# Designing a minibinder for a Paenibacillus larvae sigma factor

The target is a sigma-70 family RNA polymerase sigma factor from Paenibacillus larvae.

Target sequence: MSIGYNPHLGYEDQIIPAYEKMVHSVARKYRSCIGAGLDYDDLVSVGMIGLIQAFRNYDPDRLNRKVSSFSTYAFNMIKWSIQRFFGG

Starting binder: EEEEEEEEEEEGLSEEDREFFRRVLRILAEFLLKKLANVKSPEEQAKAIIKFLKLARKFIKARRKGRRGSLQSAVAEIKAAASQ

Here is the predicted structure of the unmutated complex.
């Protein structure tokens, strides 16, 4: 499998692990929304996918309207990925 | 902050288990993101996400309980789900 690279951030293998705690922090905020078919691990998994998507799509030139830092962009992507399950 | 809420401790996950988790999610992301690009309805997008999440949940929980399954087996299941 090929390893992803973003010229603004570096390698996916380096960046994704650095933001795992952010995924957990966001997922905890949605724990009370868990229904019978979902688990905390599911929230973490969705958040991690959101983080991967943020890594792959991050481009400061295309994000100038909303955010300029990856930390802020990743946080919003993780949150929106999780919220999508709950109709938010 | 009472008990298993301490994700900062992460002692329950070996480096091998964390690597397995990241590789599974990377594979899921490739298929899921391609699926989402072809599906415009938010409702169908949510269904696709839930489908792949249940697979990730299965694999990660198996690892937490004793290293069940291989990455190759997980890849095969993900590819099968994606071809639906």
């Amino acid at each position: 499998m090929s390893i992803g690279y973003n010229p603004h951030l570096g390698y996916e293998d380096q960046i994704i692990p650095a933001y795992e705690k952010m995924v957990h922090s966001v997922a905890r905020k949605y724990r009370s929304c868990i229904g019978a078919g979902l688990d905390y691990d599911d929230l973490v998994s969705v958040g991690m996918i959101g983080l991967i998507q943020a890594f792959r799509n991050y481009d400061p030139d295309r994000l100038n309207r909303k955010v300029s830092s990856f930390s802020t962009y990743a946080f919003n992507m993780i949150k929106w990925s999780i919220q999508r399950f709950f109709g938010g | 902050e009472e008990e298993e809420e301490e994700e900062e401790e992460e002692e329950g996950l070996s480096e091998e288990d964390r690597e397995f988790f990241r590789r599974v999610l990377r594979i899921l992301a490739e298929f899921l993101l391609k699926k989402l690009a072809n599906v415009k309805s938010p409702e169908e997008q949510a269904k696709a996400i839930i489908k792949f999440l249940k697979l990730a949940r299965k694999f990660i929980k198996a690892r937490r309980k004793g290293r069940r399954g291989s990455l190759q087996s997980a890849v095969a299941e993900i590819k099968a789900a994606a071809s639906q």

All structures and changes in binding described here are computed predictions, unconfirmed by measurement.

## Polar contacts and their neighbours

Consider p.Glu10Met/p.Arg22His/p.Ile49Arg in the starting binder. Does it raise, lower or preserve binding?

Prediction: It lowers it, and no reliable complex emerges. In the parent (the best design so far, here the start), Arg22 lies against target Pro17 and forms a salt bridge with Glu20. Shorter, mostly neutral histidine may fail to replace it, but the other substitutions could also matter.

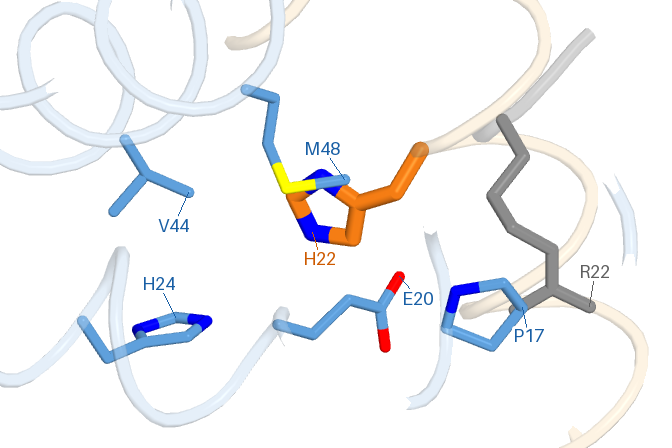
p.Arg22His overlaid on the parent's pose near target Pro17 and Glu20, with the old side chain gray, the new one orange and target residues blue. Here and below, any dashes link polar atoms that lie close in one sampled model; the text goes by what most predictions agree on, which may be fewer bonds.

With p.Glu7Asn/p.Leu32Tyr, would the binder hold on more firmly?

Prediction: No, less firmly, with no dependable pose. Asparagine lacks the charge that pairs Glu7 with target Arg28, and tyrosine may crowd the spot where Leu32 meets target Ile49.

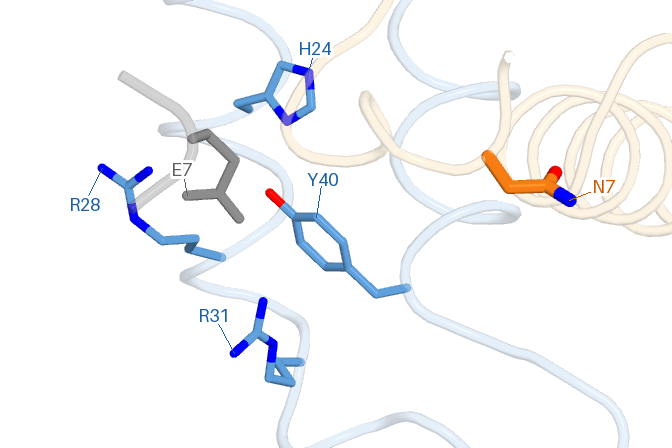
p.Glu7Asn overlaid on the parent's pose near target Arg28 and Arg31.

Is p.Leu36Ala/p.Arg57Asn/p.Lys61Phe expected to keep, gain or lose binding?

Prediction: It likely loses binding, and its placement is uncertain. The parent's Arg57 bridges to target Asp42 and hydrogen-bonds to the Gly37 backbone. Short, neutral asparagine is the plausible cause, since Leu36 and Lys61 make little or no contact.

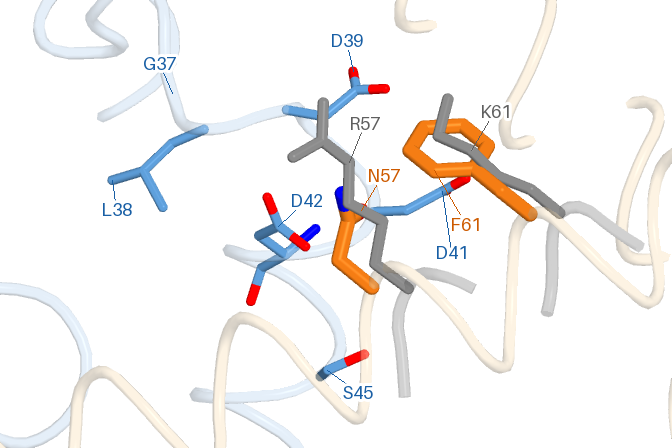
p.Arg57Asn/p.Lys61Phe overlaid on the parent's pose near target Gly37 and Asp42.

Suppose p.Glu10Ala/p.Arg18Lys/p.Arg64Glu is swapped in. Is that an upgrade?

Prediction: No, a downgrade, without a convincing pose. Glu10 and Arg18 only graze the target, whereas Arg64 pairs with target Asp41. Reversing that charge probably turns attraction into repulsion.

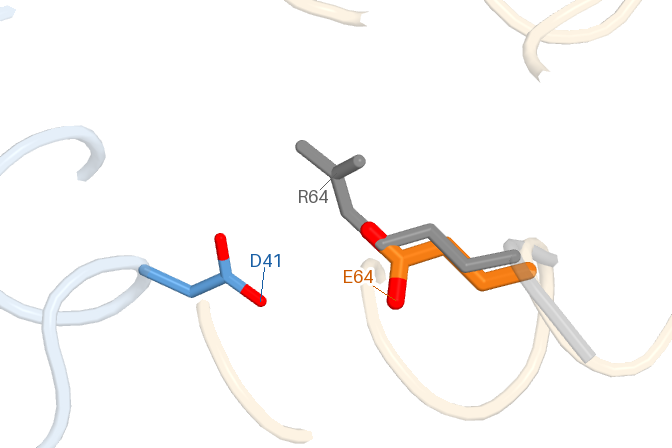
p.Arg64Glu overlaid on the parent's pose near target Asp41.

## The second and third binder helices

After p.Arg26Lys/p.Ala29Ile, does binding go down?

Prediction: Yes, it goes down, and the complex cannot be modelled with confidence. The parent's Arg26 reaches target Glu12 and the Ser2 backbone, while Ala29 sits against target Ile52. Lysine offers fewer hydrogen bonds, and isoleucine may not fit where alanine does.

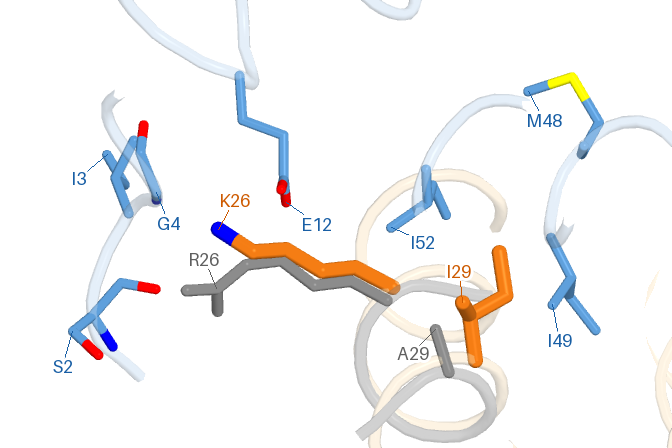
p.Arg26Lys/p.Ala29Ile overlaid on the parent's pose near target Ser2, Glu12 and Ile52.

Does p.Leu33Phe/p.Ala46Gln/p.Ile49Arg improve recognition of the target?

Prediction: Yes, greatly, and this candidate becomes the parent. Leu33 touches target Gln53, but the larger phenylalanine also covers target Ile49, plausibly burying more nonpolar surface. Gln46 hydrogen-bonds to the target's Arg84 backbone, where alanine had no stable contact. Binder Arg49 gives up isoleucine's contact with target Phe85 and approaches the like-charged Arg84, which looks unfavourable.

Elsewhere, the backbone of binder Arg26 gains a hydrogen bond to target Arg56, and binder Leu53 leaves target Ser45. No single substitution can take the credit.

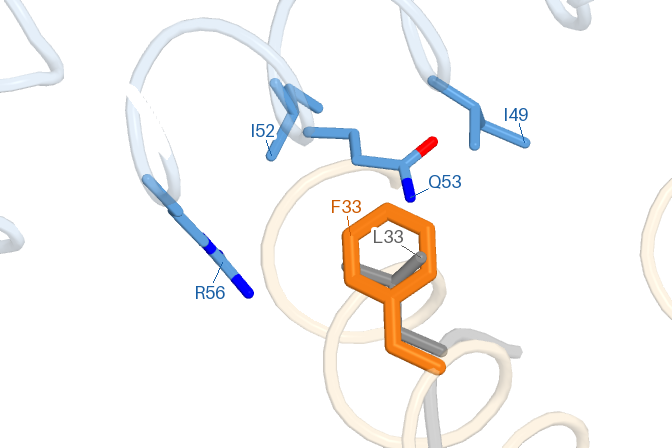
p.Leu33Phe beside target Ile49 and Gln53.

Consider p.Ser41Gly/p.Ala48Ile. Does it raise, lower or preserve binding?

Prediction: It raises it, and both substitutions are carried forward into a new parent. Neither position holds a contact before or after. Binder Arg49 now rests against target Arg84, while Glu7 loses a salt bridge to target Arg31. These shifts do not clearly explain the gain, which may be indirect.

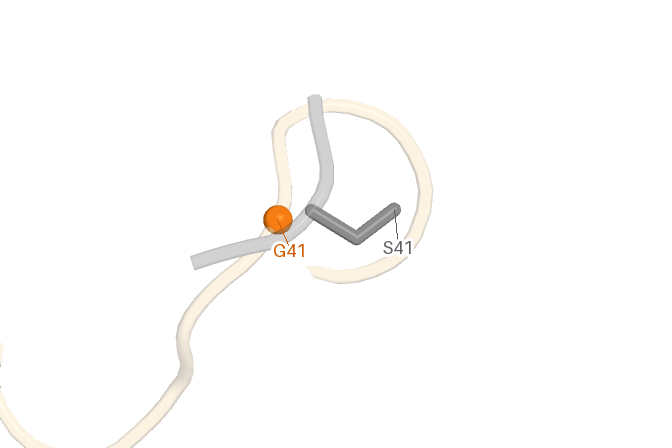
p.Ser41Gly, with no target residue near enough to draw.

## Around target Glu12 and Ile52

With p.Arg26Lys/p.Phe31Arg/p.Ile60Val, would the binder hold on more firmly?

Prediction: No, far less firmly. Lys26 forms salt bridges with target Glu12 and Asp13, but loses Arg26's packing against Asp13 and Ile52 and its backbone bond to Arg56. Val60 still touches target Asp41, and position 31 stays out of contact. Charge at 26 appears insufficient, although replacing Phe31 could also disturb the binder's fold.

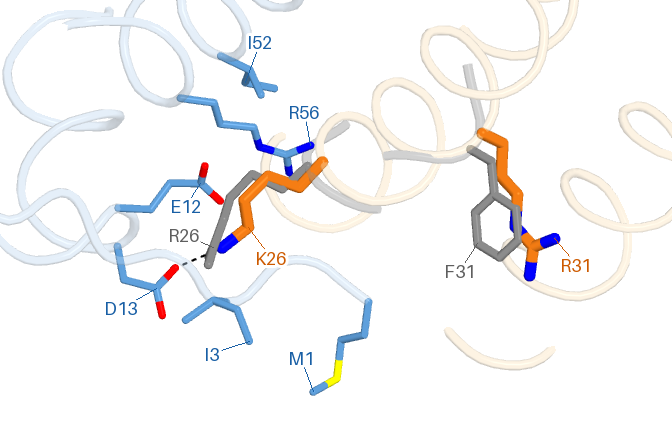
p.Arg26Lys/p.Phe31Arg with target Glu12, Asp13, Ile52 and Arg56.

Is p.Glu3Ser/p.Glu6Gln/p.Arg26Ile expected to keep, gain or lose binding?

Prediction: It likely keeps it, and the parent stays. Ile26 gives up the salt bridge to target Glu12 and the bond to Arg56, yet nestles against Glu12, Ile16 and Ile52. Nonpolar contact may compensate for the lost polar bonds. Binder positions 3 and 6 remain unengaged.

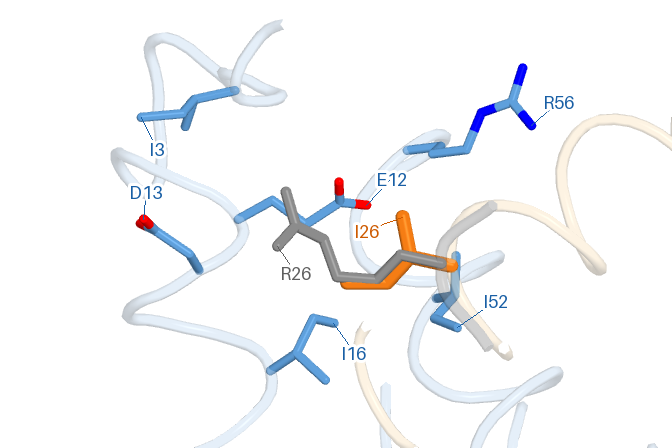
p.Arg26Ile with target Glu12, Ile16 and Ile52.

Suppose p.Phe31Glu/p.Phe33Leu is swapped in. Is that an upgrade?

Prediction: No, a downgrade. Leu33 keeps target Gln53 but loses target Ile49, which binder Leu28 now touches. This supports a role for the ring at 33, although Glu31, with no target contact, could contribute indirectly.

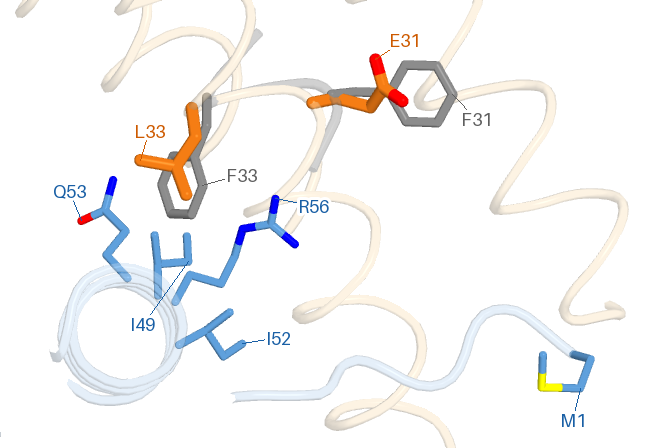
p.Phe31Glu/p.Phe33Leu with target Ile49 and Gln53.

## The central patch and its edges

After p.Glu8Lys/p.Leu25Glu/p.Glu30Ile, does binding go down?

Prediction: Yes, sharply, leaving no trustworthy pose. The parent's Leu25 sits on target Met48 and Ile49, and burying a carboxylate there is probably costly. Glu8 and Glu30 only brush the target.

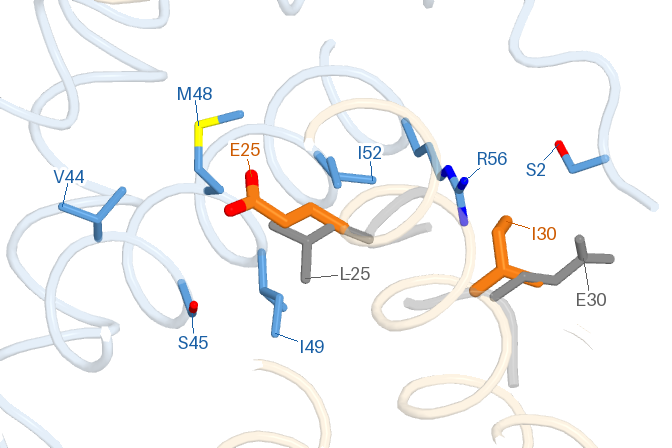
p.Leu25Glu/p.Glu30Ile overlaid on the parent's pose with target Met48, Ile49 and Arg56.

Does p.Glu6Gln/p.Arg26Ile improve recognition?

Prediction: No, recognition is about the same, and the parent stays. Gln6 just skims target Arg28. Ile26 again keeps contact with target Glu12 and Ile52, suggesting that packing here can stand in for arginine's charge.

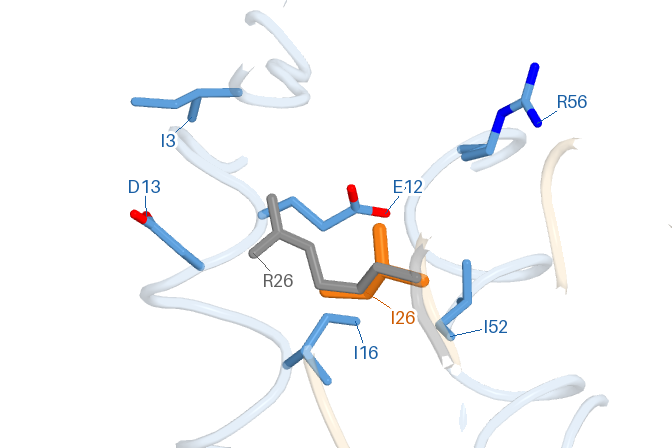
p.Arg26Ile with target Glu12, Asp13 and Ile52.

Consider p.Glu8Leu/p.Glu10Trp/p.Leu25Met. Does it raise, lower or preserve binding?

Prediction: It lowers it, despite new contacts. The Leu8 backbone hydrogen-bonds to target Tyr40, and Trp10 extends from target His24 to Glu20 and Val44. However, Met25 trades target Met48 for Ser45, binder Arg22 also leaves Met48, and Arg26 leaves Ile52. Gains at the edge, including around target Phe85, may not repay a loosened centre.

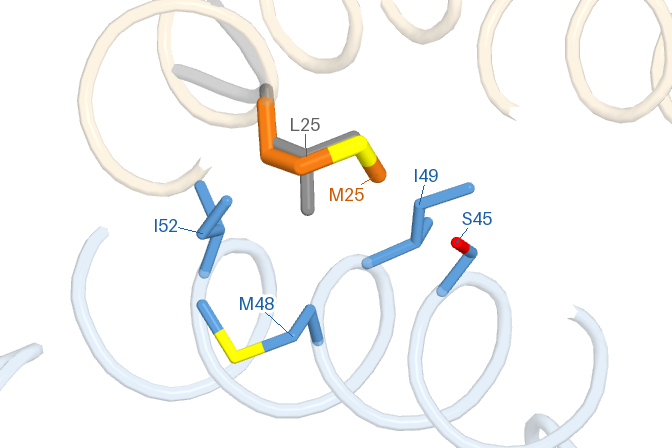
p.Leu25Met beside target Ser45, Met48 and Ile49.

With p.Leu32Lys/p.Arg49Ile, would the binder hold on more firmly?

Prediction: No, far less firmly, with no credible pose. Lysine brings a charge to where Leu32 covers target Ile49, a likely penalty. The other substitution restores the starting isoleucine, removing both like-charge proximity and arginine's packing with target Arg84; its own effect is unresolved.

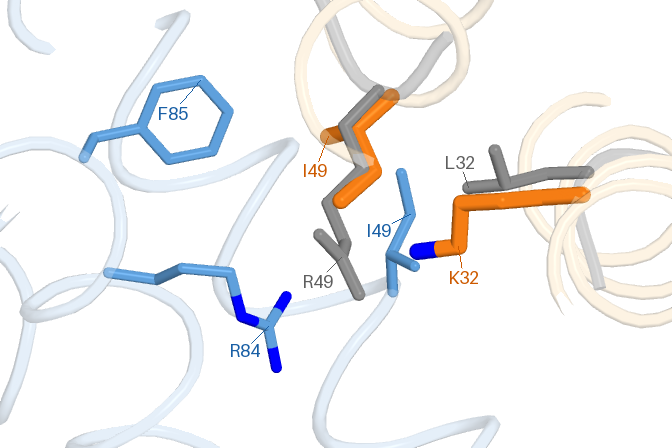
p.Leu32Lys/p.Arg49Ile overlaid on the parent's pose with target Ile49, Arg84 and Phe85.

Is p.Glu10Met/p.Lys65Ala expected to keep, gain or lose binding?

Prediction: It likely keeps it, and the parent stays. Met10 drops glutamate's contact with target His24, which therefore seems dispensable. Neither residue at binder position 65 engages the target.

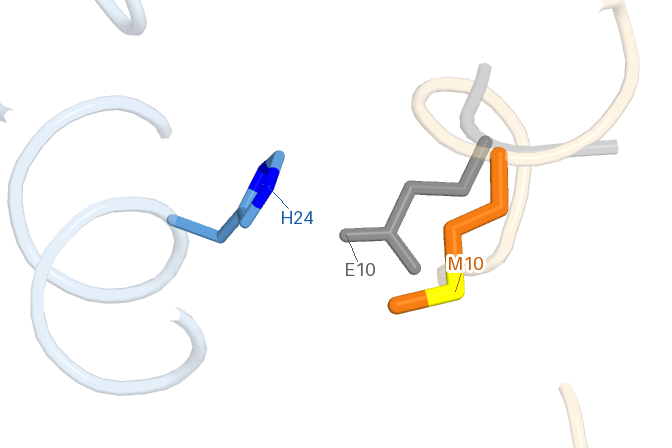
p.Glu10Met near target His24.

Suppose p.Arg26Ile/p.Leu28Val is swapped in. Is that an upgrade?

Prediction: No, more of a wash, so neither substitution is kept. Ile26 once more lies against target Glu12 and Ile52. The shorter Val28 loses only a glancing contact with target Ile49, apparently at little cost.

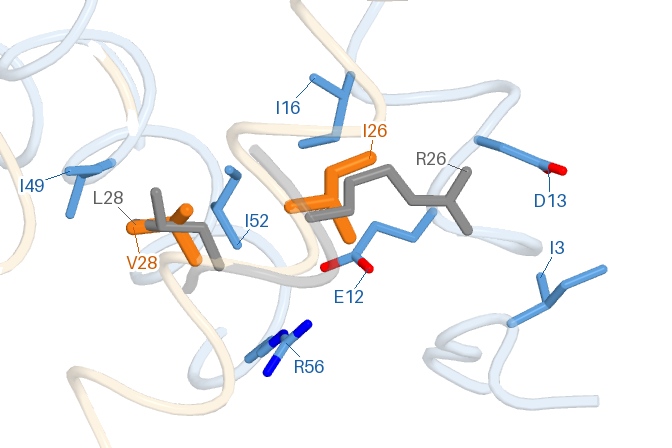
p.Arg26Ile/p.Leu28Val with target Glu12, Ile49 and Ile52.

## The whole interface

The best design carries p.Leu33Phe/p.Ser41Gly/p.Ala46Gln/p.Ala48Ile/p.Ile49Arg. It is predicted to bind far better than the start, with a confidently modelled interface.

Final binder: EEEEEEEEEEEGLSEEDREFFRRVLRILAEFLFKKLANVKGPEEQQKIRIKFLKLARKFIKARRKGRRGSLQSAVAEIKAAASQ

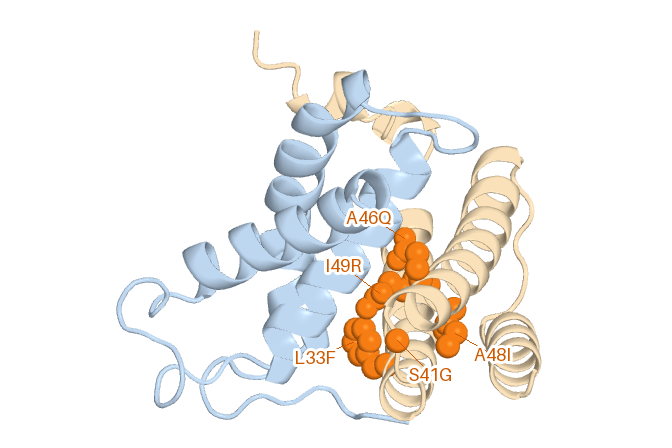
The final complex, with the target pale blue, the binder pale orange and side chains that differ from the start as orange spheres.

The predictions favor a nonpolar face over target Met48, Ile49 and Ile52, supplied by binder Leu25, a small Ala29, Leu32 and an aromatic Phe33. Position 26 accepts arginine or isoleucine, both of which can reach target Ile52. Binder Leu53 covers target Val46 and Phe85, and Ile60 rests on Asp41.

Around this centre, they favor arginines at binder positions 22, 57 and 64, facing target Glu20, Asp42 and Asp41. Gly41, Gln46, Ile48 and Arg49 belong to the favored design, but their individual roles are unclear.

Every candidate combines substitutions, so these preferences are inferences. The predictions argue against charges at binder positions 25 and 32, lysine at 26, acid opposite target Asp41, and extra edge contacts that come at the expense of central packing.